# A helical minibinder against shikimate kinase

The starting design is a 63-residue minibinder that meets its target with an opening loop and two helices, the second supplying most of the interface. That target is shikimate kinase from Rhodobacterales.

Target sequence: MAFRASSRHSGQNFPRPATDCRSARGKQEKRAKGMDRLKKTVALVGMMGAGKTAVGTAVARLLGVPFRDSDEEIVQAAQRSIAEIFERDGEPFFRARETEVLGRLLRGTPCILSTGGGAFLADQNRALIGEAGVSVWLRADLDLLWQRVRHKTTRPLLRTANPRETLRNLYDARVPLYAKADLAVDAAPELSIDDMAHRVIAALATRPDVLERTDA

Starting design: MKFRRLLSAEEFERNFRLFREKMEEAEELAAEGRDEEARKAQILAFFFLEYMFLNKEIRELLA

Backbone model:
């Protein structure tokens, strides 16, 4: 039996004017503008340098939903800086607040959520996100991450004795946990923020429970 | 959306101190054979490093 060539078509990445209903619907031109609707909060996870904030902001803009940051939400709810929370109340207290904030954000109006560096690492937080939302790993290999972070003028990483080794240790500790995300989108040097945002939206479109397409 | 809180130079140093303390703690725990605790300390250290990275980048963009 010969294997058939791919049947992937190219004509359906935005709403078509084609009518599939009775003429009572009227014109189809409004669907051509792509008014997709986000049904669940999307948690972006990934390494520093993967683009969570920039890509997340672009996705939020394209979908017409808020962009939120889980660490910022914790600071706002606690009325204290992250360092103050850790120094006064400790990590178990911070992690409990983190879970509470995630729960609230996941039950609220759908948004694009950038997760803090530790939020996705706890089993219970991953379960909450998988149940009430969806997680998307912005996957970048170590070399790409290094090129991005070394070009940023971040002094904290460069103050370590071996910044590339520090990043590698972080990568090795975090990537196995990020790989548990529901979806993944690969970063590459040639992809713009907008390119990445459209790839995230395409990945979300594979989940009808998450993203309602206007022409579906 | 934008971050509502930017770290001052003093707050960056506080976060960097927390990073260094947790890295040192992880090393000490590993030397004692307490690998699970060492891993948890390292994860927390990396949280502070990532938090500082994002804040520094945003501050420079707004300056």
């Amino acid at each position: 039996m010969a294997f058939r060539a791919s049947s992937r078509h190219s004509g359906q990445n935005f709403p078509r004017p084609a009518t599939d209903c009775r003429s009572a619907r009227g014109k189809q031109e409004k669907r051509a503008k792509g008014m997709d609707r986000l049904k669940k909060t999307v948690a972006l996870v990934g390494m520093m340098g993967a683009g969570k904030t920039a890509v997340g902001t672009a996705v939020a803009r394209l979908l017409g939903v808020p962009f939120r940051d889980s660490d910022e939400e914790i600071v706002q709810a606690a009325q204290r800086s992250i360092a103050e929370i850790f120094e006064r109340d400790g990590e178990p207290f911070f992690r409990a607040r983190e879970t509470e904030v995630l729960g609230r954000l996941l039950r609220g109006t759908p948004c694009i959520l950038s997760t803090g560096g530790g939020a996705f690492l706890a089993d219970q937080n991953r379960a909450l996100i998988g149940e009430a939302g969806v997680s998307v790993w912005l996957r970048a290999d170590l070399d790409l991450l290094w090129q991005r972070v070394r070009h940023k003028t971040t002094r904290p990483l460069l103050r370590t004795a071996n910044p590339r080794e520090t990043l590698r240790n972080l990568y090795d500790a975090r990537v196995p946990l990020y790989a548990k995300a529901d979806l993944a989108v690969d970063a590459a040097p040639e992809l713009s923020i907008d390119d990445m945002a459209h790839r995230v939206i395409a990945a979300l479109a594979t989940r009808p429970d998450v993203l309602e397409r206007t022409d579906a | 959306m934008k971050f509502r809180r930017l770290l001052s130079a003093e707050e960056f140093e506080r976060n960097f101190r927390l990073f260094r303390e947790k890295m040192e703690e992880a090393e000490e725990l590993a030397a004692e054979g307490r690998d699970e605790e060492a891993r948890k300390a390292q994860i927390l250290a990396f949280f502070f490093l990532e938090y500082m990275f994002l804040n520094k980048e945003i501050r420079e963009l707004l300056a």

The binder's loop lies against target Phe67, Asp69 and Glu72, while its first helix forms salt bridges with target Glu87 and Arg159. The second helix sets binder Phe47 among target Ile82, Phe86 and Phe94, then runs past the target's stretch from Lys152 to Leu157.

All structures and outcomes here are computed predictions, plausible but untested by experiment. Each step makes an edit to the parent, meaning the best design so far, and is judged against it.

## Along the second helix

In the model, does I43L tighten or loosen the complex? Neither: it stays about the same. Binder Ile43 makes a backbone hydrogen bond to target Arg174, whereas leucine rests against neighbouring Ala173. The exchange appears to be an even one, and the parent keeps isoleucine.

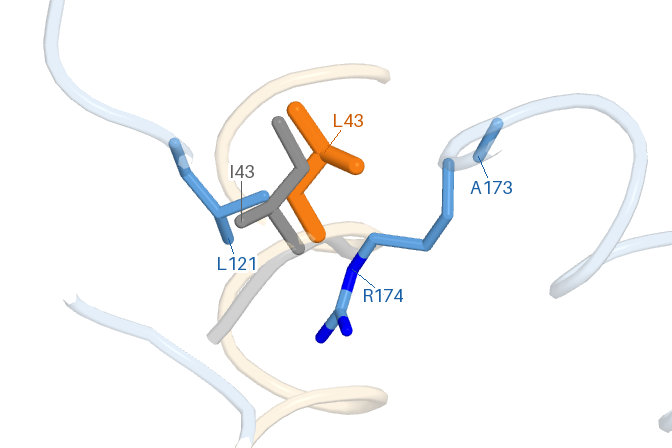
I43L, with the old side chain in gray, the new one in orange, and target Leu121, Ala173 and Arg174 in blue. Dashes in these pictures mark polar contacts in a single prediction; the text counts only contacts that most of the models share.

Does K56T weaken or strengthen the binder's predicted grip? It strengthens it, and this variant becomes the parent. Binder Lys56 lies against target Thr153, while threonine only grazes Thr153 and Pro156. Packing does not explain the gain, but removing a positive charge near target Lys152 and Arg155 may ease repulsion.

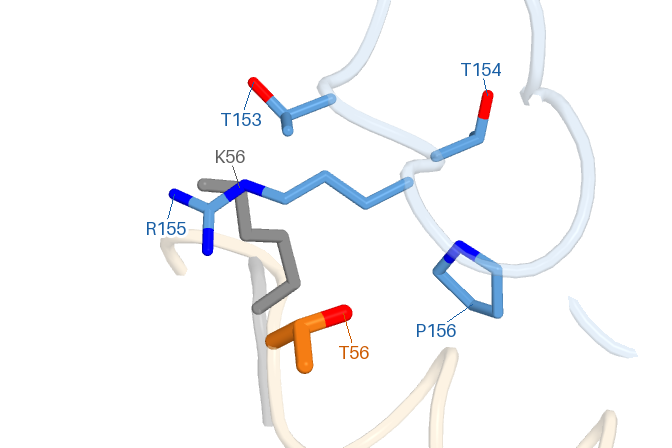
K56T beside target Thr153, Thr154, Arg155 and Pro156.

What happens to binding when the binder carries L54E? It is predicted to improve, so the edit is kept. Binder Leu54 has no stable partner on the target, but glutamate forms a salt bridge with target Lys52. Binder Phe53 also picks up contact with target Lys152. The likely benefit is that an idle hydrophobic side chain gives way to one that complements a nearby charge.

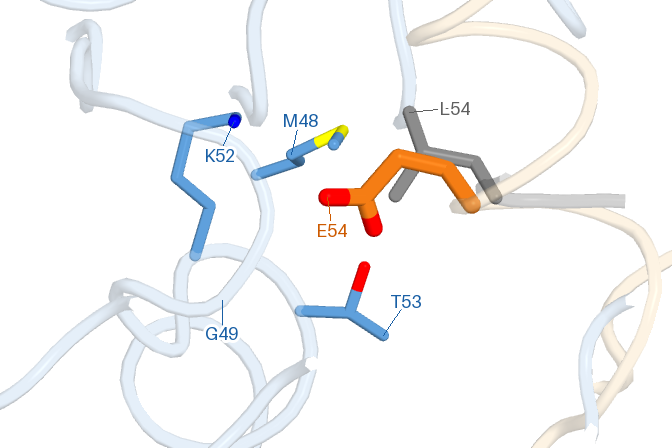
L54E with target Met48, Gly49, Lys52 and Thr53.

Does the L61M variant bind less well than the parent? No, it is predicted to bind about as well. Near the end of the helix, binder Leu61 just brushes target Lys152, and methionine finds no lasting contact. Little is lost or gained, and leucine stays.

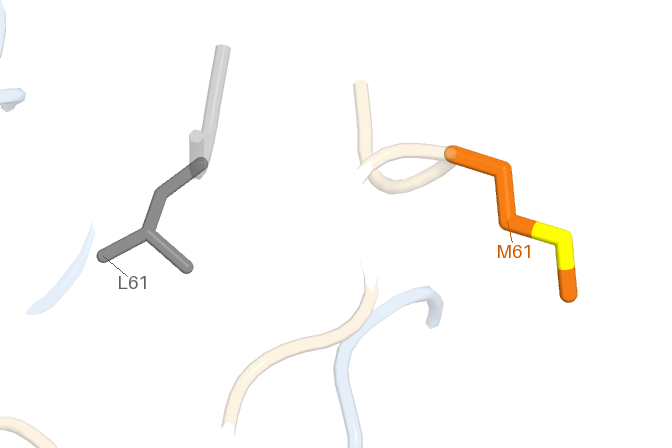
L61M, with the old binder laid onto the new pose and no target residue close enough to draw.

Would L49N tighten or loosen the modelled grip? Loosen it, so the edit is dropped. Binder Leu49 nestles against target Pro156 and Leu157. Asparagine leaves both for target Met48, and binder Phe46 loses its contact with target Ala173. A polar amide is probably a poor substitute on this hydrophobic patch, where it would shed water without gaining hydrogen bonds in return.

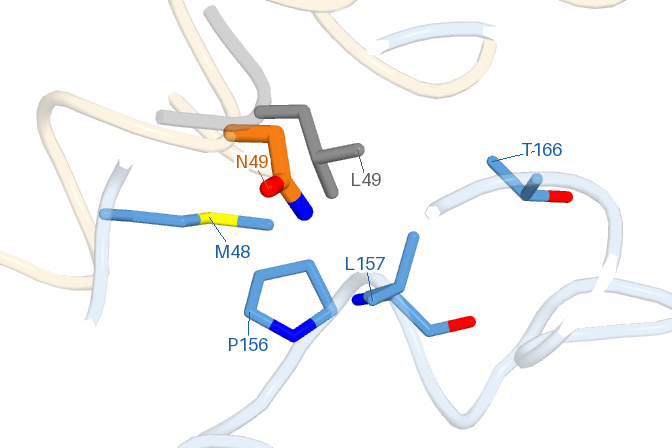
L49N among target Met48, Pro156, Leu157 and Thr166.

Does I43N make the computed complex tighter or looser? Tighter, and it joins the parent. Binder Asn43 retains isoleucine's backbone hydrogen bond to target Arg174 and adds contact with target Leu121. Elsewhere, binder Phe12 parts from target Arg155, and binder Phe53 from target Thr154. Since leucine makes no real difference here, the site may prefer a polar side chain beside the charged arginine.

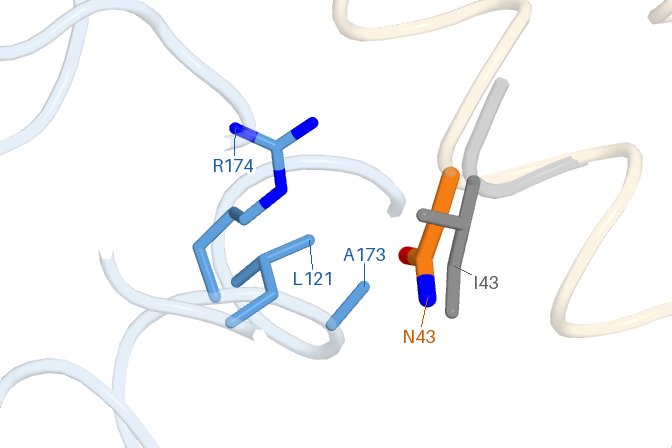
I43N next to target Leu121, Ala173 and Arg174.

Is the grip weakened or strengthened by L44H? Neither, according to the prediction. Like binder Leu44, histidine sits against target Phe86 and Glu91, and it adds a hydrogen bond to that glutamate. The bond may only repay the cost of partly burying a polar ring. The parent retains leucine.

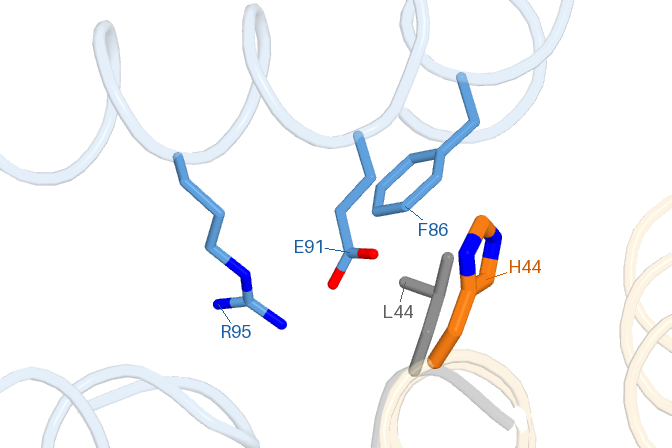
L44H with target Phe86, Glu91 and Arg95.

How does binding respond to T56E? It improves in the model, and glutamate is carried forward. In the current parent, binder Thr56 only skims target Thr154 and Pro156, whereas glutamate lies against target Arg155. Binder Phe3 and Leu61 also gain contact with target Thr57 and Thr53, respectively. Although Glu56 shows no salt bridge, the progression from lysine through threonine to glutamate suggests that this positive stretch of the target favors negative charge.

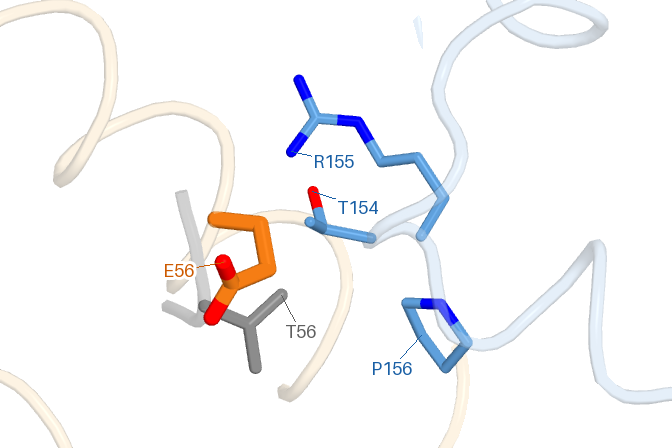
T56E alongside target Thr154, Arg155 and Pro156.

## The binder's opening loop

Does the R5E variant hold the target less well than the parent? No, its computed binding is about equal. Binder Arg5 makes a backbone hydrogen bond to target Glu72, which glutamate hardly reaches. Losing that bond and bringing like charges together might seem costly, and the contacts do not explain why it is tolerated. Arginine remains.

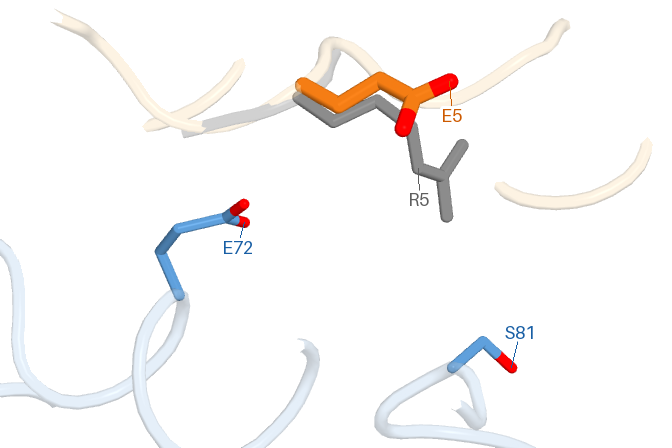
R5E near target Glu72 and Ser81.

Would F3Y tighten or loosen the hold on the target? Neither is expected. Binder Phe3 and its tyrosine replacement both lean on target Thr53 and Thr57, while the variant loses the contact between binder Leu61 and target Thr53. The shared aromatic ring seems to do the work, with no evident use for a hydroxyl. The parent is unchanged.

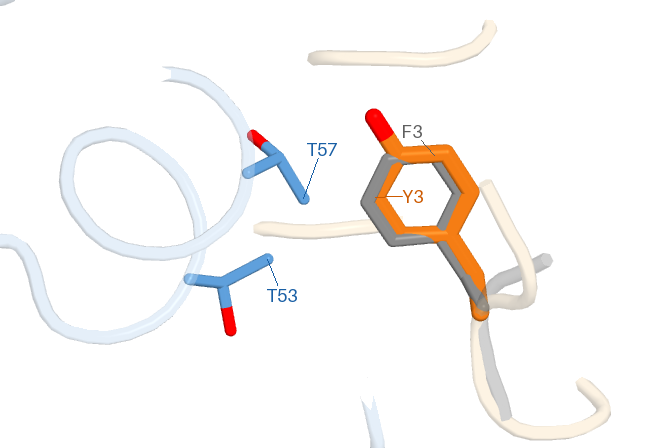
F3Y against target Thr53 and Thr57.

In the model, is the complex tighter or looser with M1Q? It is much the same, and methionine stays. Binder Met1 touches target Thr57, Ala60, Arg61 and Phe67, of which glutamine keeps only Thr57. Chain ends are often mobile, so their contacts may be worth less than they appear in a single structure.

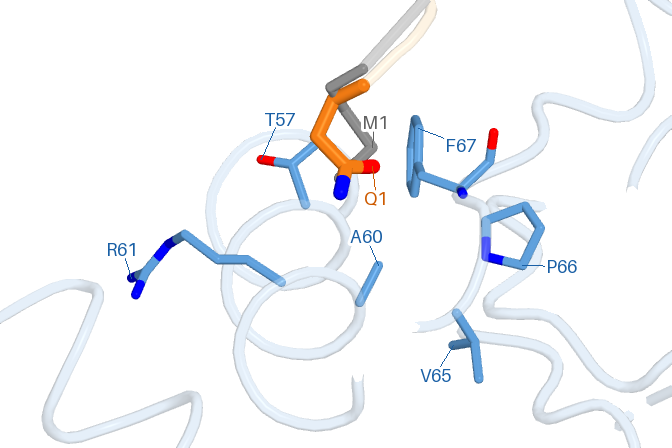
M1Q with target Thr57, Ala60, Arg61 and Phe67 among the surrounding residues.

## The middle and far end of the second helix

Does M52L weaken or strengthen the grip? The predicted grip is essentially unchanged. Binder Met52 rests on target Pro156, and leucine does likewise. Either hydrophobic side chain seems able to cover the proline ring, and the edit is not taken up.

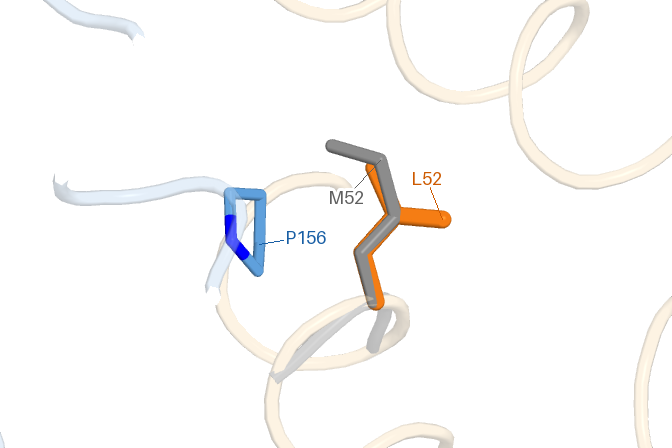
M52L beside target Pro156.

What does F47Y do to binding? Modelled binding stays level. Tyrosine preserves binder Phe47's contacts with target Asp71, Ile82, Phe94 and Gly117, and adds a hydrogen bond to Asp71. As at binder position 44, the new bond may simply replace bonds that the polar groups would make with water. Phenylalanine is retained.

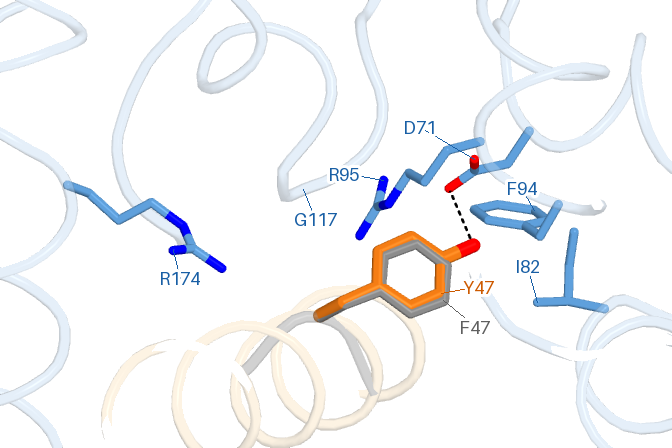
F47Y surrounded by target Asp71, Ile82, Phe94, Arg95, Gly117 and Arg174.

Does the F53E variant bind less well than the parent? No, it is predicted to bind better, and it becomes the parent. Binder Phe53 contacts target Met48, Gly49, Val149 and Arg155. Glutamate stays against Met48 and Arg155, reaches target Pro156, forms a salt bridge with Arg155 and accepts a hydrogen bond from the backbone of target Leu157.

The effects spread further. Binder Phe3 meets target Phe67, and binder Glu57 hydrogen-bonds to the backbone of target Gly49, while binder Asn43 and Leu49 lose touch with target Leu121 and Met48, respectively. A site offering both a positive charge and a backbone donor plausibly suits a carboxylate better than an aromatic ring.

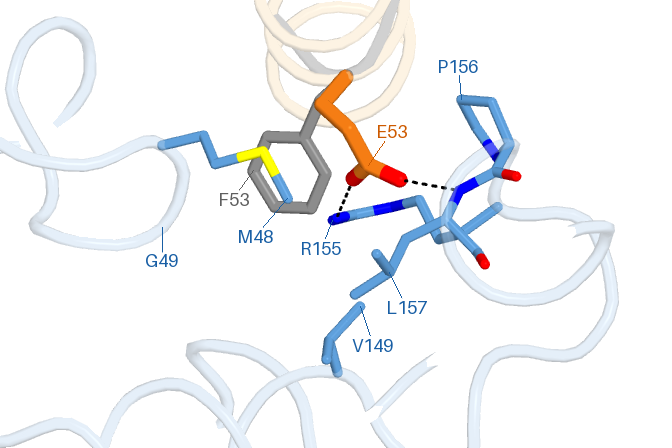
F53E among target Met48, Gly49, Val149, Arg155, Pro156 and Leu157.

Would L62F tighten or loosen the grip? Neither, the model suggests. Binder Leu62 makes no consistent contact, whereas phenylalanine settles against target Thr53 and Thr57. However, binder Glu57 loses its hydrogen bond to the backbone of target Gly49. The changes may cancel, and leucine stays.

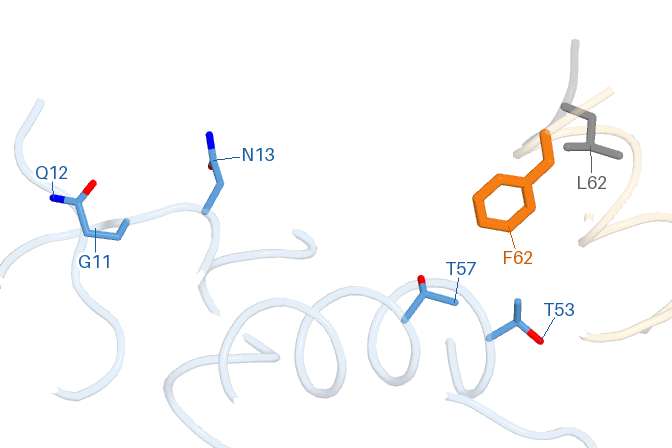
L62F near target Gly11, Gln12, Asn13, Thr53 and Thr57.

## The interface as a whole

The best design overall carries I43N/F53E/L54E/K56E, and its predicted binding is far better than that of the starting design.

Final sequence: MKFRRLLSAEEFERNFRLFREKMEEAEELAAEGRDEEARKAQNLAFFFLEYMEENEEIRELLA

Its interface is modelled with confidence, though some contacts differ from those in earlier steps. Binder Glu54 now hydrogen-bonds to target Thr53 instead of pairing with target Lys52, and binder Asn43 has a further hydrogen bond to target Arg174.

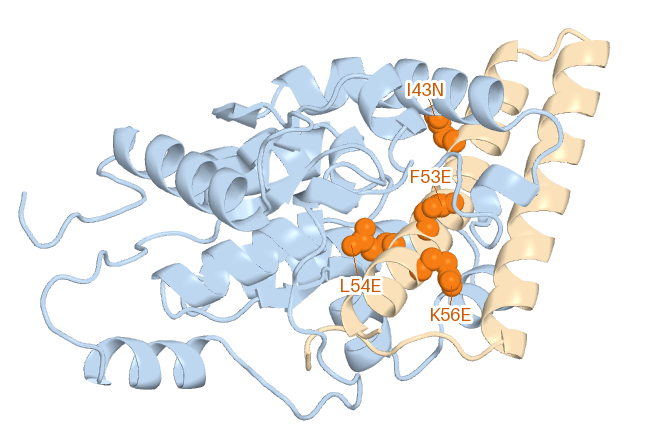
The whole final complex, with the target in pale blue, the binder in pale orange and the side chains that differ from the start as orange spheres.

The predictions favor a helix with a hydrophobic centre. Binder Leu44, Phe47 and Phe48 cover the patch around target Phe86, binder Phe46 meets target Leu170, and binder Leu49 and Met52 cover target Pro156. Histidine at 44, tyrosine at 47 and leucine at 52 are tolerated, but position 49 appears to need its nonpolar contact.

Around that centre, the predictions favor polar and acidic side chains. Binder Asn43 and Glu50 engage target Arg174, binder Glu53, Glu56 and Glu60 gather around target Arg155, and binder Glu54 faces target Lys52 and Thr53. The first helix adds salt bridges, from binder Glu13 to target Arg159 and from binder Arg14 to target Glu84 and Glu87, though no step tests them.

The models argue against lysine at binder position 56, asparagine at 49, and the original hydrophobic residues at 53 and 54. They show little return from the loop edits tried, or from extra hydrogen bonds at 44 and 47. What they favor is keeping the hydrophobic centre intact while placing glutamates beside the target's positive charges and backbone donors.